A histidine that carries a phosphoryl group during bacterial sugar uptake is the signature residue of our target, the phosphocarrier protein HPr from Bacillota. It sits in a loop at the binding site, near an arginine and a patch of hydrophobic helical residues.

The target sequence: MIEKTIVIQLASGLHARPASDFVQLANKFKAEIYLQKGEKHVNAKSILSLLALAATKGSSVTLQCNGEDESLAVEMLSEFLNKQEDGERP

The starting design, a 94-residue minibinder: DLSPKAERKAQRLIRLIKKKFGYVPDEVEAGVRNTLEADEDGEEALGAELLRLTIKFLAKKEGDKALKKAAKKVADPAFTFSEIFDEFVAAVEQ

A model of the two together, with the target as the first chain:
């Protein structure tokens, strides 16, 4: 298991569209993936659970990845959260 | 941020859910609010899909037959966001 604390740089945080994109990326990995903000600890592969985290730009979140591909998952998902643009496409 | 009208819709549905089940799961509250926000932002398809997922989540969590019926009904892609929302309200009121 790998844990990494990230300050979210996404301009819109993890709401509807960016959250959907994050979940799609997370689901490409076999690892179990969780995000924690304060006392909230949610499954990052579930869009509704992720939205319940209510993580905004500037939020400090802990990414937890556990599985065969945990290192790649931590790398790619943390890079997603460090983007200053949402990565949304029309 | 939701418009005043959309905020009232969210609060009404959340109140109905709390009345029926005694509480509102965080996922359901987030789902209701994010579906309405997506619809207002012109992302109707995303809003409809999130709303479908919210109904399905609550139906499964509570084991509710009316919500399970609604979840199956609104899976039809011909349903608009507004129609899915109305089906959610109707199922919660049963």
């Amino acid at each position: 298991m790998i844990e990494k604390t990230i300050v979210i740089q996404l301009a819109s945080g993890l709401h509807a569209r960016p959250a959907s994109d994050f979940v799609q990326l997370a689901n490409k990995f076999k690892a179990e993936i969780y995000l924690q903000k304060g006392e909230k600890h949610v499954n990052a592969k579930s869009i509704l659970s992720l939205l319940a985290l209510a993580a905004t730009k500037g939020s400090s979140v802990t990414l937890q990845c556990n599985g065969e591909d945990e290192s790649l998952a931590v790398e790619m998902l943390s890079e997603f959260l460090n983007k200053q643009e949402d990565g949304e496409r029309p | 941020d939701l418009s005043p009208k959309a905020e009232r819709k969210a609060q009404r549905l959340i109140r109905l859910i709390k009345k029926k089940f005694g509480y509102v799961p965080d996922e359901v509250e987030a789902g209701v609010r994010n579906t309405l926000e997506a619809d207002e932002d012109g992302e109707e398809a995303l809003g409809a899909e999130l709303l479908r997922l919210t109904i399905k989540f609550l139906a499964k969590k509570e084991g509710d037959k009316a919500l399970k019926k609604a979840a199956k009904k609104v899976a039809d892609p011909a349903f608009t966001f507004s129609e899915i929302f109305d089906e959610f309200v109707a199922a919660v009121e049963q």

All structures and outcomes here reflect how a computational model sees the interface, and none comes from a lab measurement.

At the start, the binder's second helix rests E27 on target L48 and A30 on target L51 and A52. Its N34 also touches L51 and hydrogen bonds to the backbone of target A16, next to the signature H15. From a loop, binder E43 forms a salt bridge with target R17. The third helix sets L46 against target A16 and R17, L50 against target I47 and L51, and F57 against target L48.

Every substitution is on the binder, and each mutant is built from and compared with the working design, the best one so far.

## Mutant 1: E27N and L50Y

What happens when E27N in helix 2 is paired with L50Y in helix 3?

Result: Predicted binding is much weaker. E27 and L50 normally cover target I47, L48 and L51, but the mutant cannot be placed reliably on HPr. A tyrosine hydroxyl may suit that greasy patch poorly, though either substitution could be responsible.

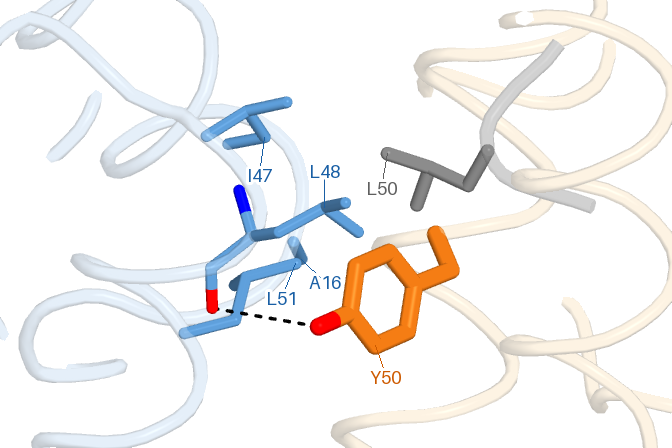
L50Y near target A16, I47, L48 and L51, with the old side chain gray, the new one orange and target residues blue. In every panel, a dashed line is a polar contact in that particular model; only those that persist from model to model count as bonds in the text.

## Mutant 2: L50F

How does L50F, an aromatic ring without the hydroxyl, fare alone?

Result: It underperforms in silico. Phenylalanine keeps leucine's contacts with target I47 and L51 and also reaches A16. Both side chains are hydrophobic, so the larger, flatter shape is the likely problem.

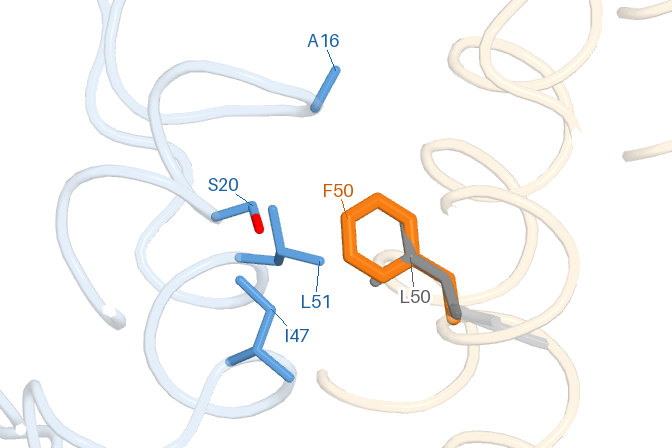
L50F with target A16, S20, I47 and L51.

## Mutant 3: E43D

What does shortening the loop's acidic side chain with E43D do?

Result: Predicted affinity rises, and D43 joins the working design. Like glutamate, aspartate forms a salt bridge with target R17. With one less methylene, it may give up less freedom to hold the arginine, although the contacts alone do not explain the gain.

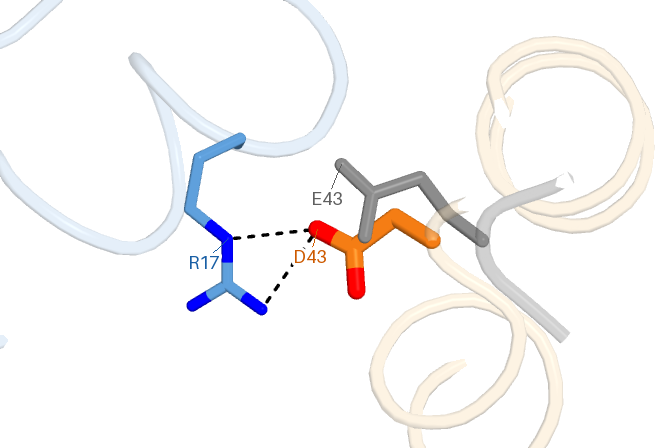
E43D beside target R17.

## Mutant 4: L46V and L53M

How does helix 3 respond to two hydrophobic swaps, L46V and L53M?

Result: The pair is predicted to be very harmful. V46 still lies against target A16 and R17, and M53 settles on target I47, where leucine only grazes I47 and L48. Elsewhere, a salt bridge between binder D26 and target K40 disappears. The binder may have shifted, but the two substitutions cannot be judged separately.

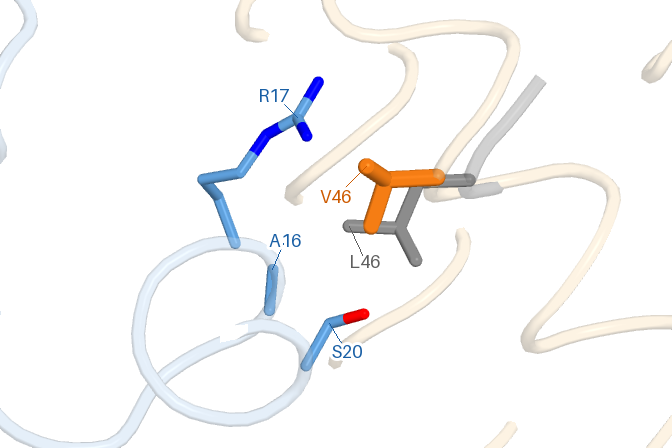
L46V with target A16, R17 and S20.

## Mutant 5: A38M

What comes of a longer side chain in helix 2, through A38M?

Result: Predicted binding is weaker. Methionine turns alanine's faint touch on target A16 into real packing, but binder L46 loses A16 and binder L50 loses target L51. The new contact seems to come at the expense of established ones.

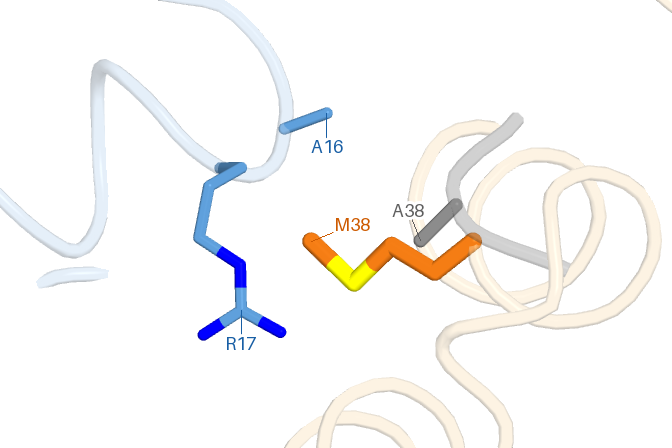
A38M near target A16 and R17.

## Mutant 6: A30W

How does A30W, which puts the largest side chain on helix 2, compare?

Result: Predicted affinity falls. Tryptophan retains alanine's contacts with target L51 and A52 and extends to A54. Alanine probably lets the helix approach closely, which could matter more than the extra reach.

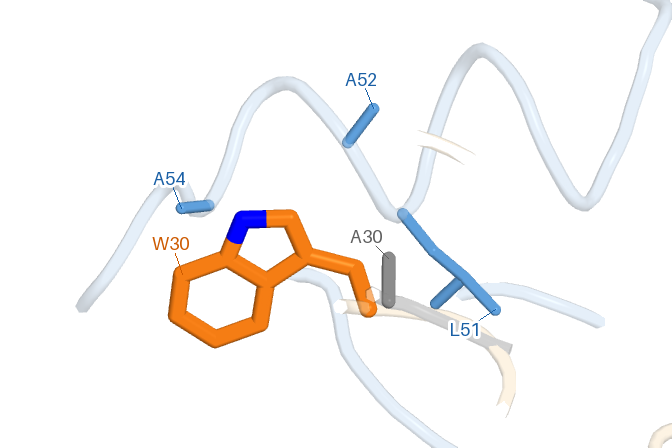
A30W with target L51, A52 and A54.

## Mutant 7: E27Q and L46K

What if E27Q removes a negative charge while L46K adds a positive one?

Result: The mutant underperforms badly in silico. No trustworthy binding arrangement emerges to replace E27 on target L48 and L46 on target A16 and R17. Lysine beside that arginine could be repelled, but E27Q may contribute too.

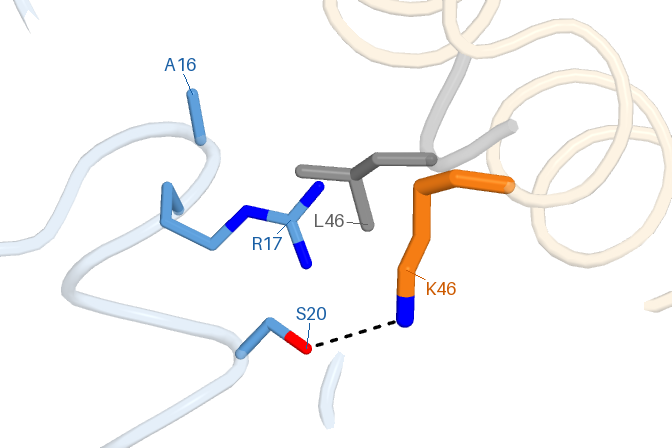
L46K near target A16, R17 and S20.

## Mutant 8: F57V

What is the effect of trading a ring for a small branched side chain with F57V?

Result: The substitution is predicted to be harmful. Valine still meets target L48 from helix 3, and packing appears between binder E37 and target A16, binder L46 and target S20, and binder L53 and target L48. However, binder D26 loses its salt bridge to target K40. The smaller residue may let the interface resettle less favorably.

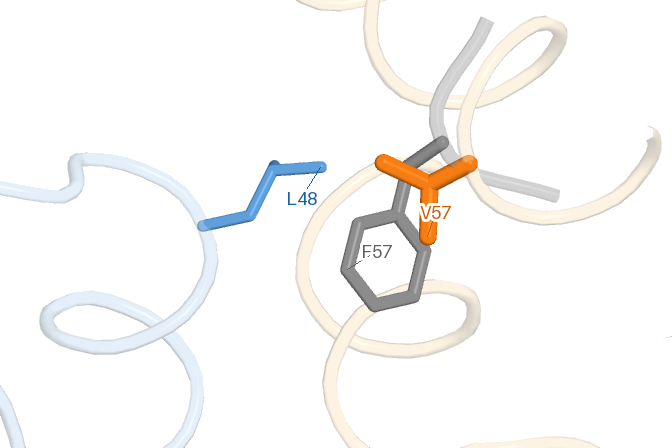
F57V beside target L48.

## Mutant 9: N34W and A78D

How do N34W in helix 2 and A78D in a loop behave together?

Result: Predicted affinity falls sharply. The modelled complex is too uncertain to show new contacts. Tryptophan would struggle to reproduce asparagine's hydrogen bond to the target A16 backbone, making it the natural suspect. A78 has no consistent contact with HPr, but an aspartate there might still disturb the binder's fold.

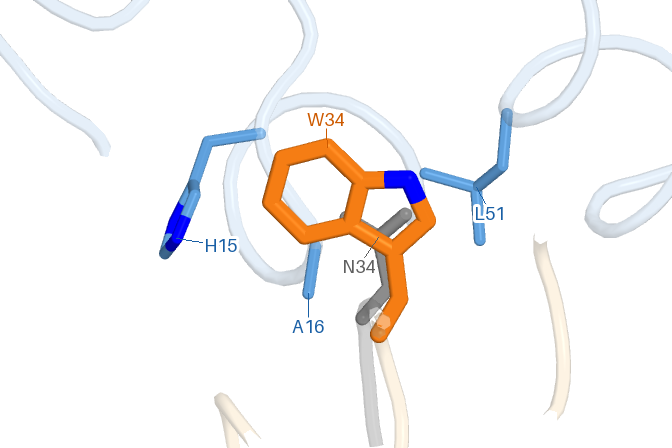
N34W with target H15, A16 and L51.

## Mutant 10: E37L

What follows when E37L replaces a charge on helix 2 with a hydrocarbon?

Result: The mutant outperforms the working design in silico, so L37 is carried forward. Old and new side chains both merely brush target H15 and A16, while binder L46 gains packing on target S20. Leucine may be easier than glutamate to shield from water at this edge of the interface.

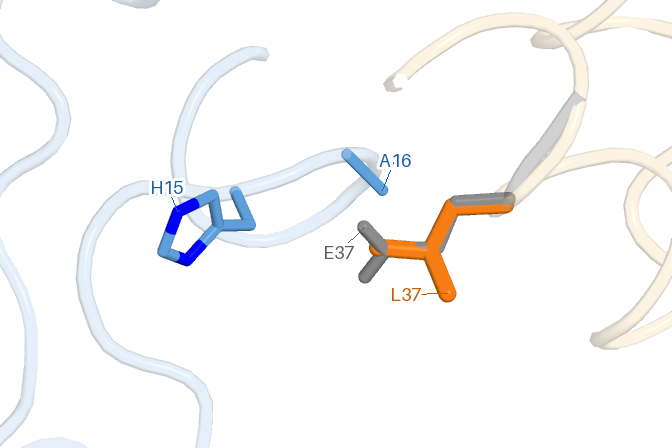
E37L near target H15 and A16.

## Mutant 11: L46Y

How does a tyrosine do in helix 3, with L46Y as the only substitution?

Result: Computed binding is far weaker. Tyrosine keeps leucine's packing on target A16, R17 and S20 and adds a hydrogen bond to the A16 backbone. These contacts do not account for the drop, though the ring may be an awkward fit.

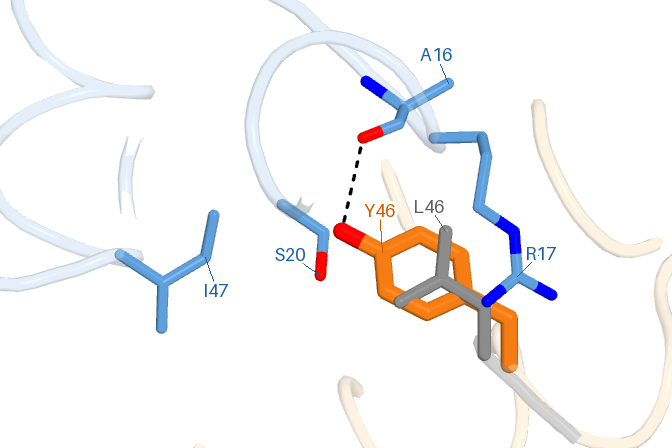
L46Y with target A16, R17, S20 and I47.

## Mutant 12: N34Q

Does it matter if N34Q lengthens the amide side chain by one carbon?

Result: Modelled affinity falls. Glutamine preserves both the hydrogen bond to the target A16 backbone and the contact with target L51, and binder L50 now reaches A16. Nothing obvious is lost, so perhaps the longer chain makes the same bond with more strain.

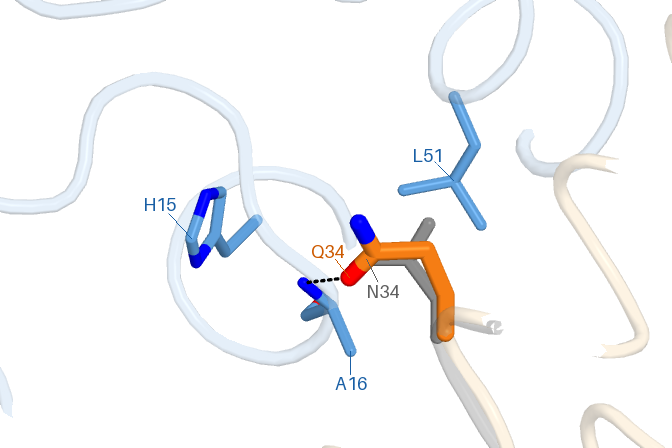
N34Q near target H15, A16 and L51.

## Mutant 13: N34E

And what about an acid at the same position, N34E?

Result: It also underperforms in silico. Glutamate keeps asparagine's links to target A16 and L51, and it both hydrogen bonds to and leans on target H15. Meanwhile, binder L46 loses target S20. Since neutral glutamine does worse as well, length is a likelier common cause than charge.

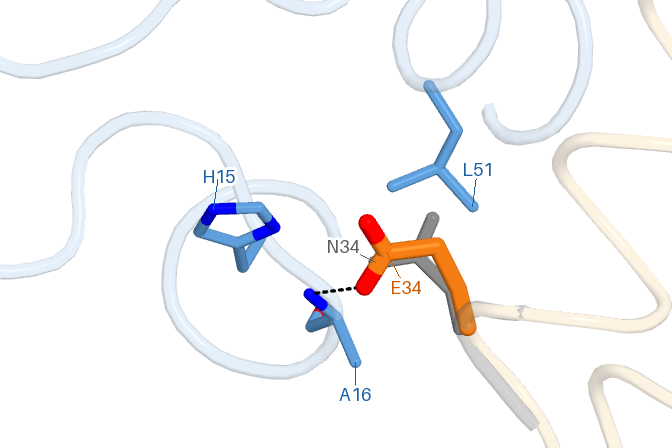
N34E with target H15, A16 and L51.

## Mutant 14: T54M

Where does T54M, a long nonpolar side chain in helix 3, take the design?

Result: Predicted binding becomes much weaker. Threonine hardly reaches target L48, whereas methionine presses against it, and binder L53 now does too. On helix 2, binder A30 loses target A52. Added bulk under one helix may lever the other away.

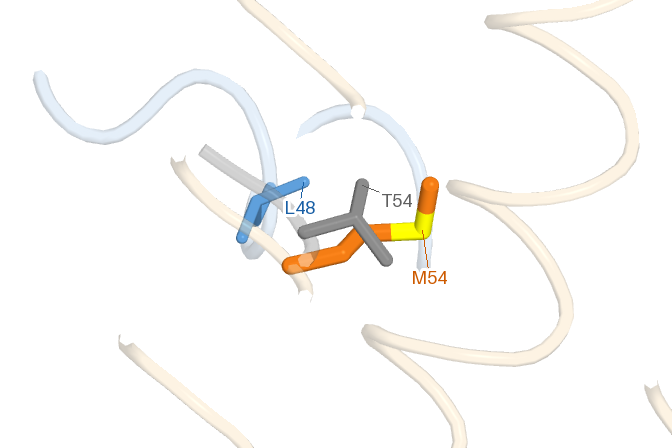
T54M beside target L48.

## Mutant 15: D1S and T35A

What do D1S at the N-terminus and T35A in helix 2 change?

Result: Together they are predicted to be helpful, and both enter the working design. Neither position has a lasting contact with HPr before or after, although binder L53 gains packing on target L48. The effect is presumably indirect. Alanine favors helices more than threonine does, but neither substitution can be credited alone.

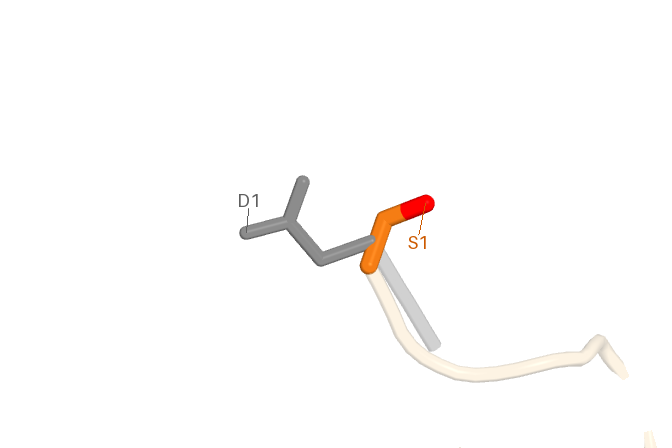
D1S, with no target residue close enough to be drawn.

## Mutant 16: L46E

How does a negative charge in helix 3, from L46E, play out?

Result: Predicted affinity falls steeply. Leucine nestles against target A16, R17 and S20, while glutamate only skims them and forms no salt bridge with the arginine. Binder L50 also loses target L51. This spot appears to need nonpolar packing despite the positive charge nearby.

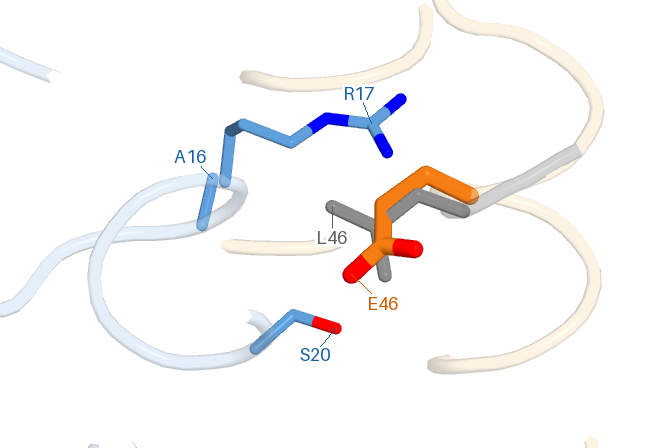
L46E near target A16, R17 and S20.

## Mutant 17: A30I

What does a branched hydrophobic residue do in helix 2, with A30I?

Result: The substitution is predicted to be severely harmful. Alanine sits against target L51 and A52, but with isoleucine the binder finds no dependable position. The larger tryptophan costs less, so size alone is not the explanation. Branching next to the backbone may be especially hard to accommodate here.

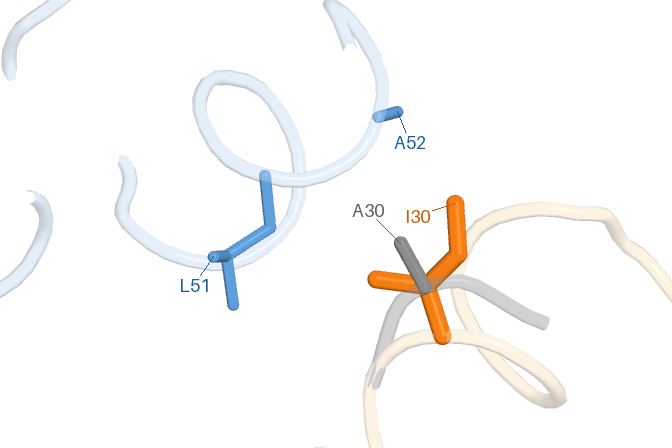
A30I with target L51 and A52.

## What HPr wants from a binder

The best design overall is mutant 15, which carries D1S, T35A, E37L and E43D. Its predicted binding is much stronger than the starting design's, and its interface is modelled with confidence.

The final sequence: SLSPKAERKAQRLIRLIKKKFGYVPDEVEAGVRNALLADEDGDEALGAELLRLTIKFLAKKEGDKALKKAAKKVADPAFTFSEIFDEFVAAVEQ

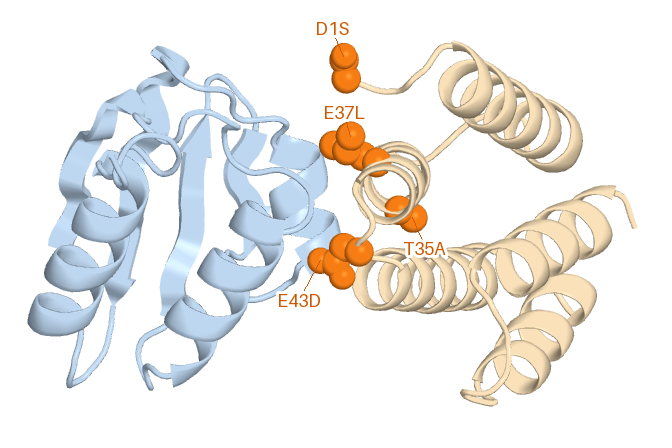
The final complex, with the target pale blue, the binder pale orange and side chains that differ from the start as orange spheres.

The predictions favor a hydrophobic center fitted closely to target I47, L48, L51 and A52. On the binder, that means a small alanine at position 30, leucine rather than an aromatic at 50 and phenylalanine rather than valine at 57, with E27 and L53 also resting on target L48.

Around the target's histidine loop, they favor a short amide, binder N34, to bond with the A16 backbone. Leucine is preferred to glutamate at binder position 37, and in the final model it packs against target H15 and A16. Leucine also suits binder position 46, against target A16, R17 and S20, where tyrosine and glutamate each sharply lower predicted affinity. Salt bridges flank the center, joining binder D26 to target K40 and binder D43 to target R17, with aspartate favored over glutamate at 43.

The predictions argue against extra bulk at binder positions 30, 38, 46, 50 and 54, longer side chains at 34 and charge at 46. Several such substitutions add contacts yet weaken predicted binding, which suggests that this surface rewards a close fit more than a longer reach.